Mutations in a nanobody designed against acylphosphatase

The target is acylphosphatase from Alphaproteobacteria: MSETRRVFRITVRGRVQGVGFRAFVAREAGRLALAGWARNCDDGAVEIVAAGPQGALQALVEAARRGPPAGRVDDLRAEETNEAALVERRGDLEF

The starting nanobody, numbered sequentially along its chain, is: QWQLVESGGGLVQAGGSLRLSCTASGFALRKYNAGWYRQTAGNEREWVAFISRDGITAYADSVKGRFTISRDNAKNTVYLQMNSLKPEDTAVYYCAAFRPGSWSISWGQGTPVTVSS

The predicted pose of the binder on its target:
């Protein structure tokens, strides 16, 4: 029996743009062997879409909640989505 | 061929402990992320714990603080230490190894755990 990979959409709000947030996420996703992307949103949030095993995705959520040293995460929402989210829009930083 | 074999399951009273082992053959487990899942009859397999190649861990909320995943690459083995067991932890426990990017490489046959009240 094989497991279909899961896809999470993670939206992070706070001081999260211009602080190296997307690069931080890409580094963590690489360590976790996740595929996906991150982008800066017009409303000031960072949006992340990542795919892989649920445990790796949960580890990414926990890393994103901490964020890079220069940032401050005021809110994080994670929700499961599907493979369409990976291709509906490519982000500024793919991983 | 690539195989994972779980062991260490059994019957234990609530509050007790068990240590599950998952030994790989046919491939080097150190190269892959790994995890534990569990399944009760009539339900989907539920994620329990995750460990990356380099030791990053994550746990399902229901087991956090009670279960610990670890790996011993020299023995080609991943462990799940289960403490403070509850009847709700009764399930068949499965080990998984994951390809980078998307997929589990294989599942074991499972090891049953029964926690009596």
């Amino acid at each position: 029996m094989s497991e279909t990979r899961r896809v999470f959409r993670i939206t992070v709000r706070g001081r999260v743009q211009g602080v190296g947030f997307r690069a931080f996420v890409a580094r963590e996703a690489g360590r976790l062997a996740l595929a996906g992307w991150a982008r800066n949103c017009d409303d000031g949030a960072v949006e992340i879409v990542a795919a892989g095993p649920q445990g790796a995705l949960q580890a990414l959520v926990e890393a994103a909640r901490r964020g890079p040293p220069a940032g401050r995460v005021d809110d994080l929402r994670a929700e499961e989505t599907n493979e369409a989210a990976l291709v509906e829009r490519r982000g500024d930083l793919e991983f | 061929q690539w195989q994972l074999v779980e062991s260490g399951g059994g019957l234990v009273q609530a509050g007790g402990s068990l240590r599950l082992s998952c030994t790989a053959s046919g491939f080097a487990l150190r190269k892959y992320n790994a995890g534990w899942y569990r399944q009760t009859a009539g339900n989907e397999r539920e994620w329990v714990a995750f460990i990356s190649r380099d030791g990053i861990t994550a746990y399902a909320d229901s087991v956090k603080g009670r279960f610990t995943i670890s790996r011993d690459n020299a023995k080609n083995t991943v462990y799940l230490q289960m403490n403070s067991l509850k009847p709700e932890d009764t399930a068949v426990y499965y080990c998984a190894a994951f390809r980078p990017g998307s997929w589990s490489i294989s599942w074991g046959q499972g090891t049953p755990v029964t926690v009596s009240s």

Every structure and binding outcome described here is computed rather than measured.

The first variant changes binder Ser52 to Trp in CDR2, where the serine grazes target Arg31 and Leu32. Predicted affinity falls sharply relative to the starting design, which remains the template, the best design so far. No reliable complex is modelled, perhaps because the indole has no room beside this target helix.

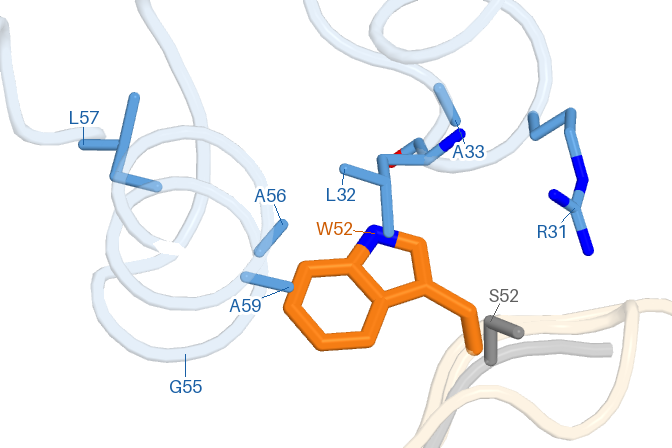
Ser52 to Trp is overlaid on the template's pose near target Arg31 and Leu32, with the old side chain gray, the new one orange and target residues blue. Here and below, any dashes link polar atoms that lie close in one sampled model; only those that persist from model to model count as bonds in the text.

Phe50 to Ile in CDR2 is paired with Ser104 to Asp in CDR3. The phenylalanine rests against target Leu32, Gly55 and Ala56, while the serine brushes target Ser2. The result is a much poorer predicted binder. Its placement is uncertain; losing the broad aromatic contact is a plausible cause, but neither mutation is isolated.

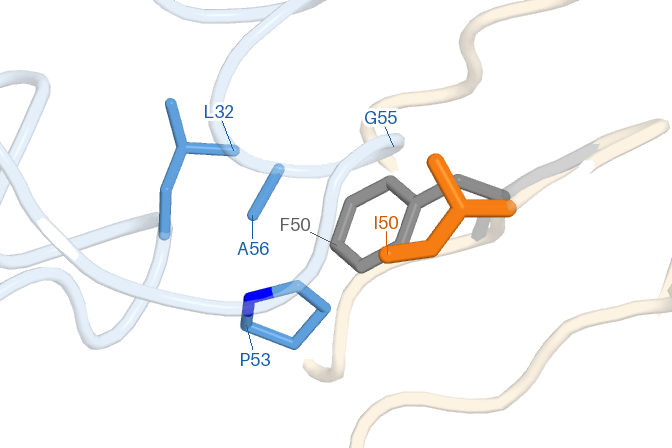
Phe50 to Ile is overlaid near target Leu32, Gly55 and Ala56.

Ser52 to Phe comes with Ala58 to Lys, replacing the serine near target Leu32 and a CDR2 alanine that lies against target Gln58 and Ala59. The predicted loss is large. No dependable pose emerges, and either larger side chain could crowd the target's helices.

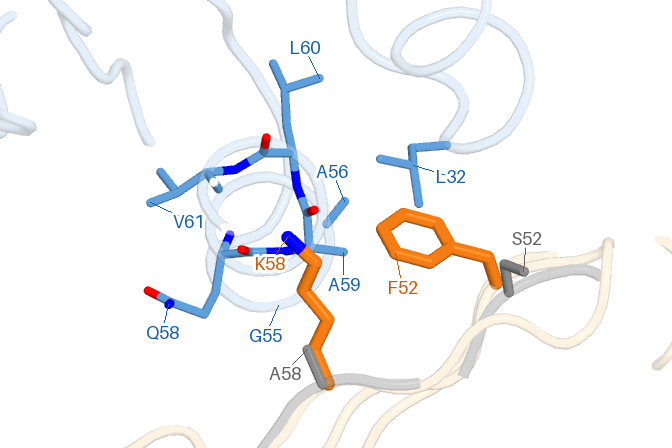
Ser52 to Phe and Ala58 to Lys are overlaid near target Leu32, Gln58 and Ala59.

Ala58 to Val, alone, modestly enlarges the side chain facing target Gln58 and Ala59. Predicted affinity is far lower. The binding mode is unresolved, suggesting that even a small branched residue is too much here.

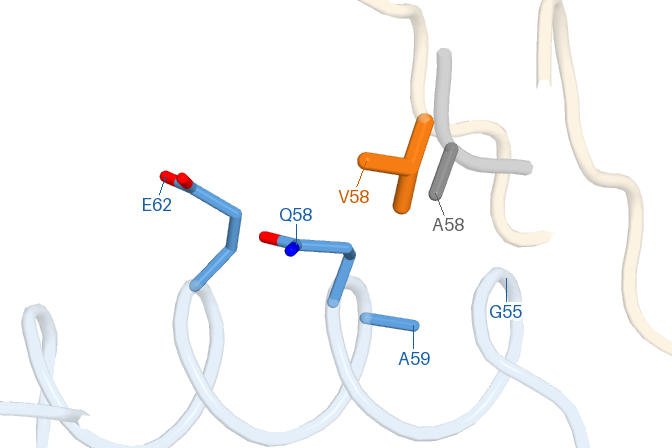
Ala58 to Val is shown with target Gln58 and Ala59.

Ala58 to Trp replaces the same methyl contact with a large aromatic group. The predicted effect is strongly negative. The nanobody has no well-defined position, probably because the ring obstructs close approach to the helix.

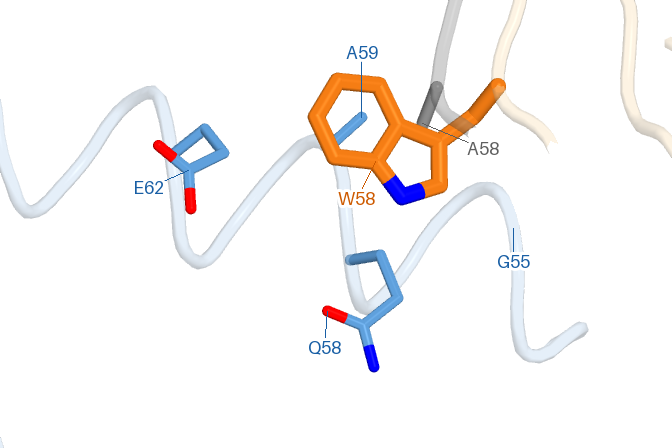
Ala58 to Trp appears beside target Gln58, Ala59 and Glu62.

Ala58 to Leu is combined with Ile56 to Leu, at a CDR2 residue that contacts target Arg31 and Leu32. Predicted affinity falls steeply. No credible complex results; crowding at position 58 would fit the earlier variants, though altered branching at position 56 may contribute.

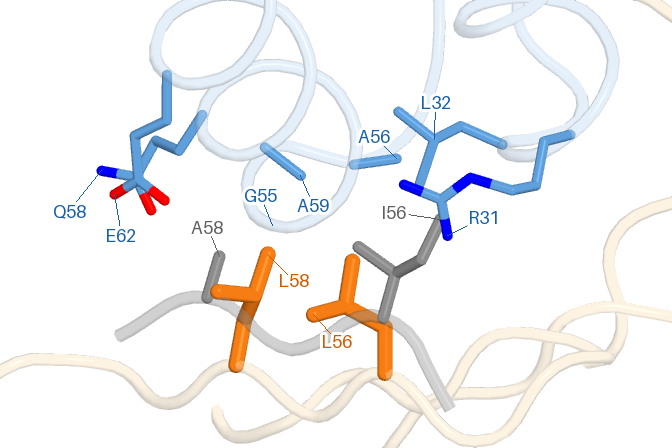
Ala58 to Leu and Ile56 to Leu are shown with target Arg31, Leu32, Gln58 and Ala59.

Phe50 to Ile and Phe98 to Met replace the ring beside target Leu32 and a CDR3 ring resting on target Pro53. Together they bring a large predicted loss. The pose is uncertain. Both replacements are hydrophobic, so ring shape may matter at one or both sites.

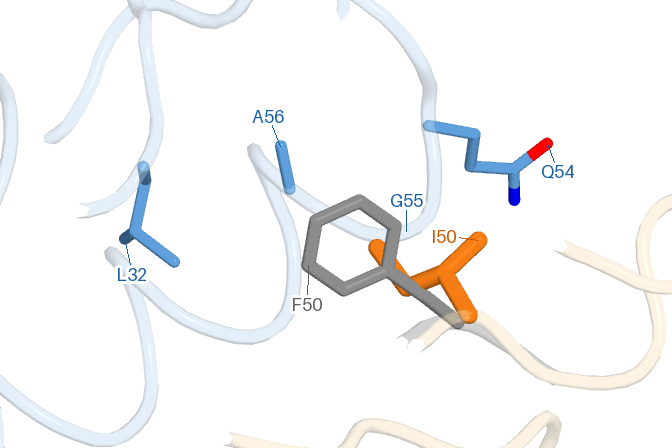
Phe50 to Ile is overlaid near target Leu32, Gln54 and Gly55.

Thr57 to Asp alters a CDR2 residue in marginal contact with target Glu62. Predicted affinity is lower. The aspartate makes no persistent target contact, possibly because the two carboxylates repel.

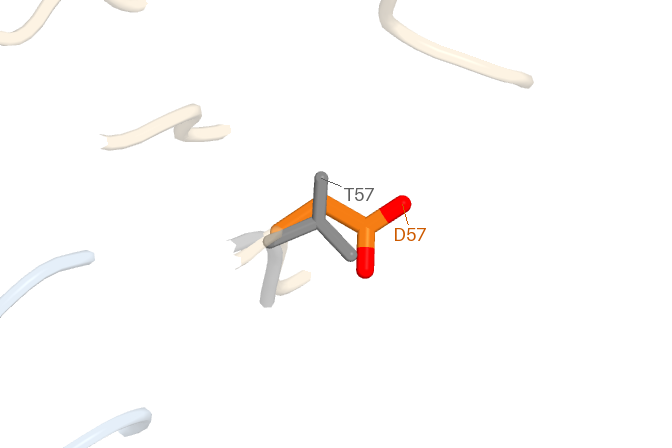
Thr57 to Asp is shown with no target residue near enough to draw.

Phe50 to Tyr adds a hydroxyl to the ring lying against target Leu32, Gly55 and Ala56. This variant is a far poorer predicted binder. It cannot be placed reliably, and the nonpolar patch may offer the hydroxyl neither space nor a hydrogen-bond partner.

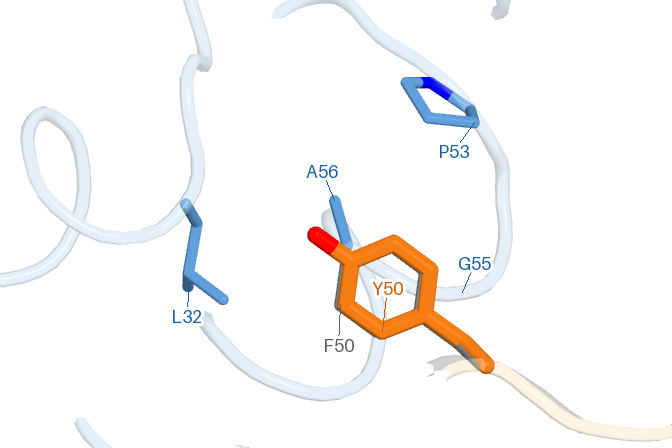
Phe50 to Tyr appears among target Leu32, Pro53, Gly55 and Ala56.

Asn33 to Asp in CDR1 accompanies Ser52 to Arg. The asparagine hydrogen-bonds to the backbone of target Leu32, a residue the serine lightly touches. Predicted affinity is much lower. No clear binding mode remains. Aspartate lacks the amide's hydrogen-bond donor and arginine adds bulk and charge, so either could be responsible.

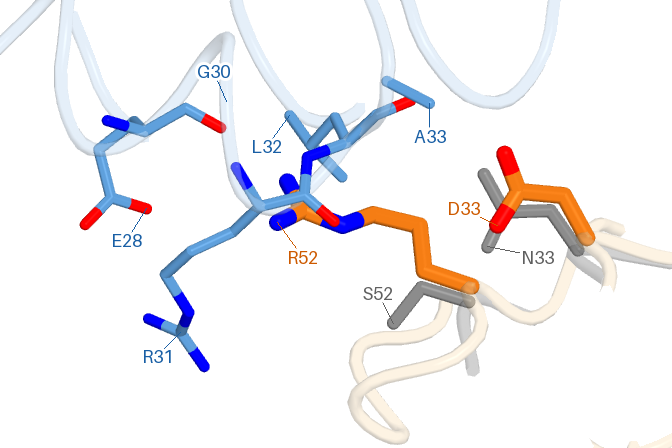
Asn33 to Asp and Ser52 to Arg are overlaid near target Arg31, Leu32 and Ala33.

Phe98 to Tyr adds a hydroxyl to the ring on target Pro53. Predicted affinity rises, and this variant becomes the template. Tyrosine keeps the proline contact, a pairing that suits aromatic rings. The contacts do not explain the gain, though the hydroxyl may suit a partly exposed site.

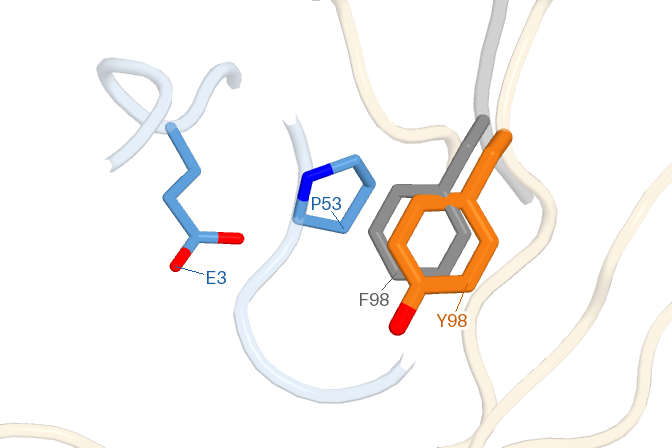
Phe98 to Tyr is shown with target Glu3 and Pro53.

Ile56 to Tyr is made with Trp103 to Asp in CDR3. In the template, the isoleucine meets target Arg31 and Leu32, and the tryptophan leans on target Arg5. A large predicted loss follows. The complex is poorly defined, which could reflect added bulk at position 56, the missing indole, or both.

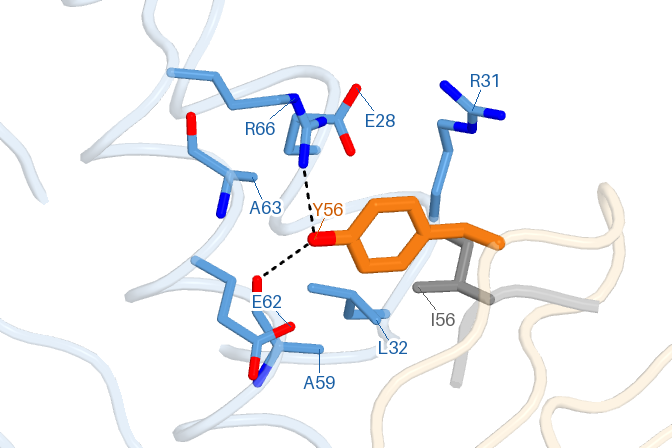
Ile56 to Tyr appears near target Arg31, Leu32 and Glu62.

Ala58 to Trp, at the alanine facing target Gln58 and Ala59, is now made in the Tyr98 template. Predicted affinity falls sharply. Again there is no trustworthy pose, consistent with a size limit at position 58.

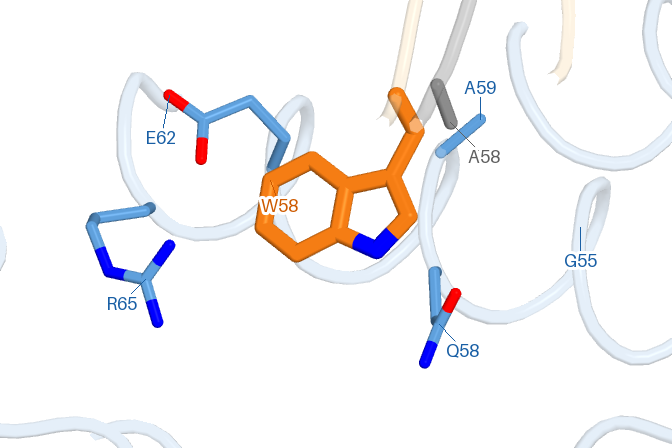
Ala58 to Trp is shown with target Gln58, Ala59 and Arg65.

Asn33 to Val and Ile105 to Val replace the amide bonded to the backbone of target Leu32 and shorten a CDR3 residue touching target Glu3. The predicted effect is positive, and both mutations enter the template. Val33 sits against target Ala33, Val105 retains the Glu3 contact, and binder Arg53 gains a hydrogen bond to the backbone of target Gly30. The new interactions may outweigh the lost bond, but neither mutation can be credited alone.

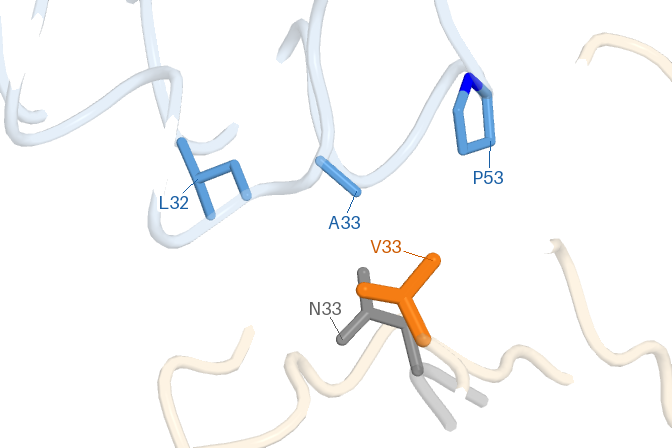
Asn33 to Val appears beside target Leu32, Ala33 and Pro53.

Val33 to Asp puts a charge on the residue contacting target Ala33. Predicted affinity is far lower. Asp33 only skims target Leu32, and binder Arg53 loses its bond to target Gly30, although framework Tyr37 gains packing and a hydrogen bond with target Glu3. A carboxylate is probably costly to strip of water beside these nonpolar side chains.

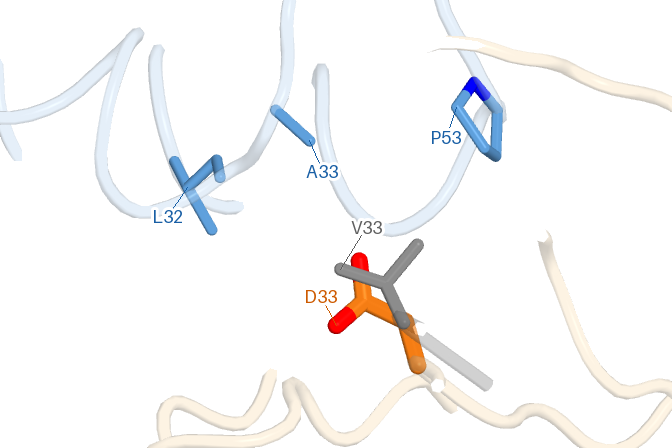
Val33 to Asp is shown with target Leu32, Ala33 and Pro53.

Tyr98 to Arg and Val105 to Ala alter the residues resting on target Pro53 and Glu3, respectively. The pair gives a much poorer predicted binder. Its pose is unresolved; exchanging a ring for a flexible cation, trimming the valine, or both may undermine CDR3 packing.

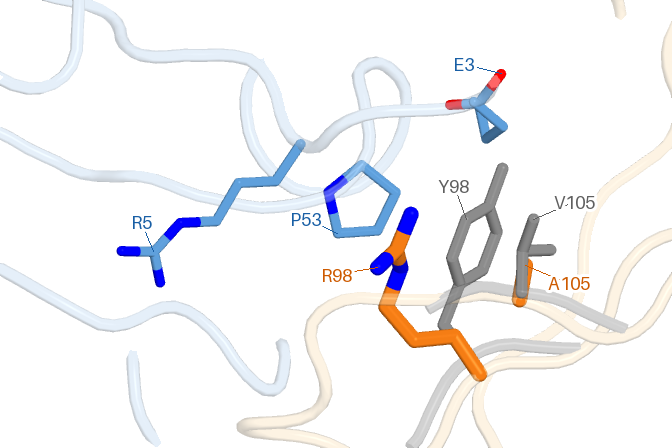
Tyr98 to Arg and Val105 to Ala are overlaid near target Glu3, Arg5 and Pro53.

Pro100 to Lys changes a CDR3 residue lying against target Ala33. There is a predicted gain, and the mutation joins the template. Lys100 contacts both Ala33 and Ala35 of the target, and binder Tyr98 now reaches Ala33 too. No salt bridge appears, so the benefit may come from lysine's long aliphatic stem or a less constrained loop.

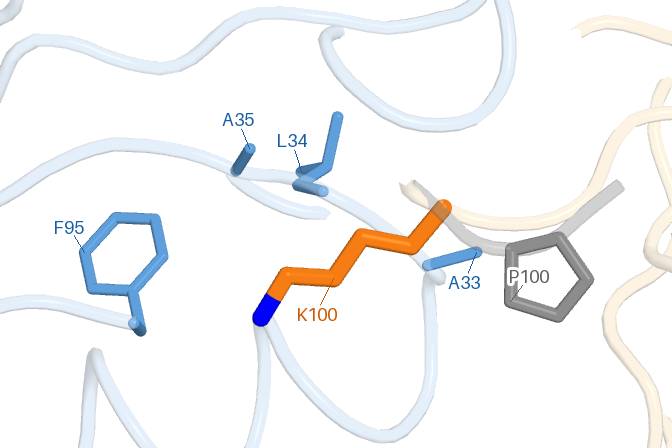
Pro100 to Lys appears near target Ala33, Ala35 and Phe95.

Ile56 to Gly and Trp103 to Asp remove the side chain on target Arg31 and Leu32 and replace an indole that now just grazes target Ser2. The predicted effect is strongly negative. The nanobody shifts, with Gly56 scarcely reaching Arg31. Asp103 forms a backbone-to-backbone hydrogen bond with target Arg5 but lies near the like charge of target Glu83. Binder Tyr37 and Tyr98 gain hydrogen bonds to the target's Gly55 backbone and Arg5, respectively, while binder Trp47, Phe50 and Arg53 lose their respective contacts with target Gln54, Gly55 and Gly30. Lost packing and charge repulsion may both contribute.

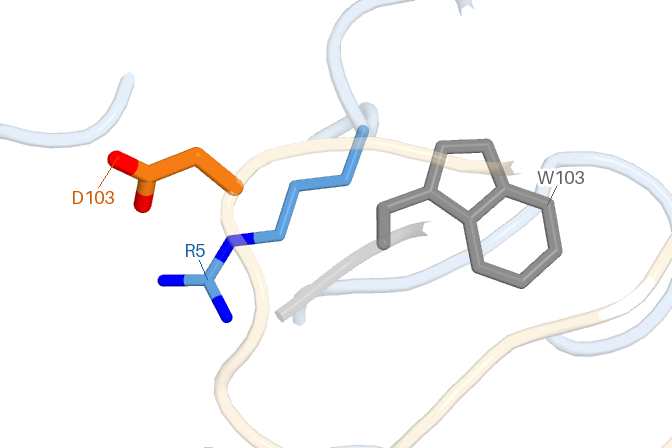
Trp103 to Asp is shown near target Arg5, with the template overlaid on the variant's pose.

The best design overall carries Asn33 to Val, Phe98 to Tyr, Pro100 to Lys and Ile105 to Val. It is a far better predicted binder than the starting nanobody, and its interface is modelled with confidence.

Its sequence is: QWQLVESGGGLVQAGGSLRLSCTASGFALRKYVAGWYRQTAGNEREWVAFISRDGITAYADSVKGRFTISRDNAKNTVYLQMNSLKPEDTAVYYCAAYRKGSWSVSWGQGTPVTVSS

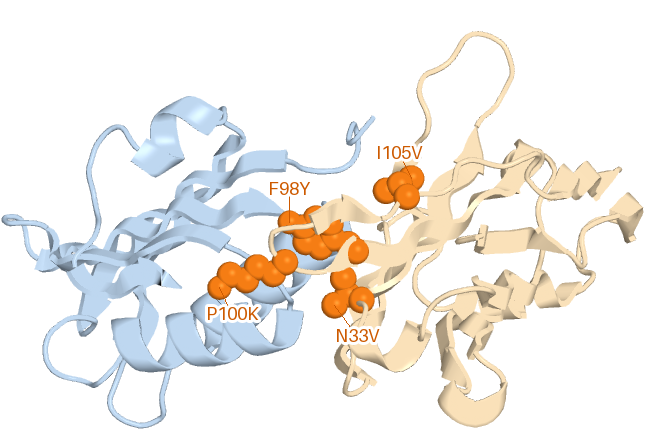
The final complex shows the target in pale blue, the binder in pale orange and the mutated side chains as orange spheres.

The predictions favor a binder that fits closely over target residues Gly30 to Ala35 and Gly52 to Ala59. On the helices, binder Phe50 covers target Leu32, Gly55 and Ala56, binder Ile56 meets Arg31 and Leu32, and framework Trp47 lies along Gln54, Gly55 and Gln58. Polar support comes from binder Asp54, which forms a salt bridge with target Arg31, and binder Arg53, which bonds to the Gly30 backbone. Around target Ala33, Ala35 and Pro53, the favored binder has a small hydrophobic residue at position 33, tyrosine at 98 and lysine at 100.

The predictions also favor keeping binder positions 52 and 58 small and leaving Phe50 without a hydroxyl. They disfavor aspartate at 33 and 57. Replacing Ile56 or Trp103 also looks unfavorable, although that evidence comes only from paired mutations.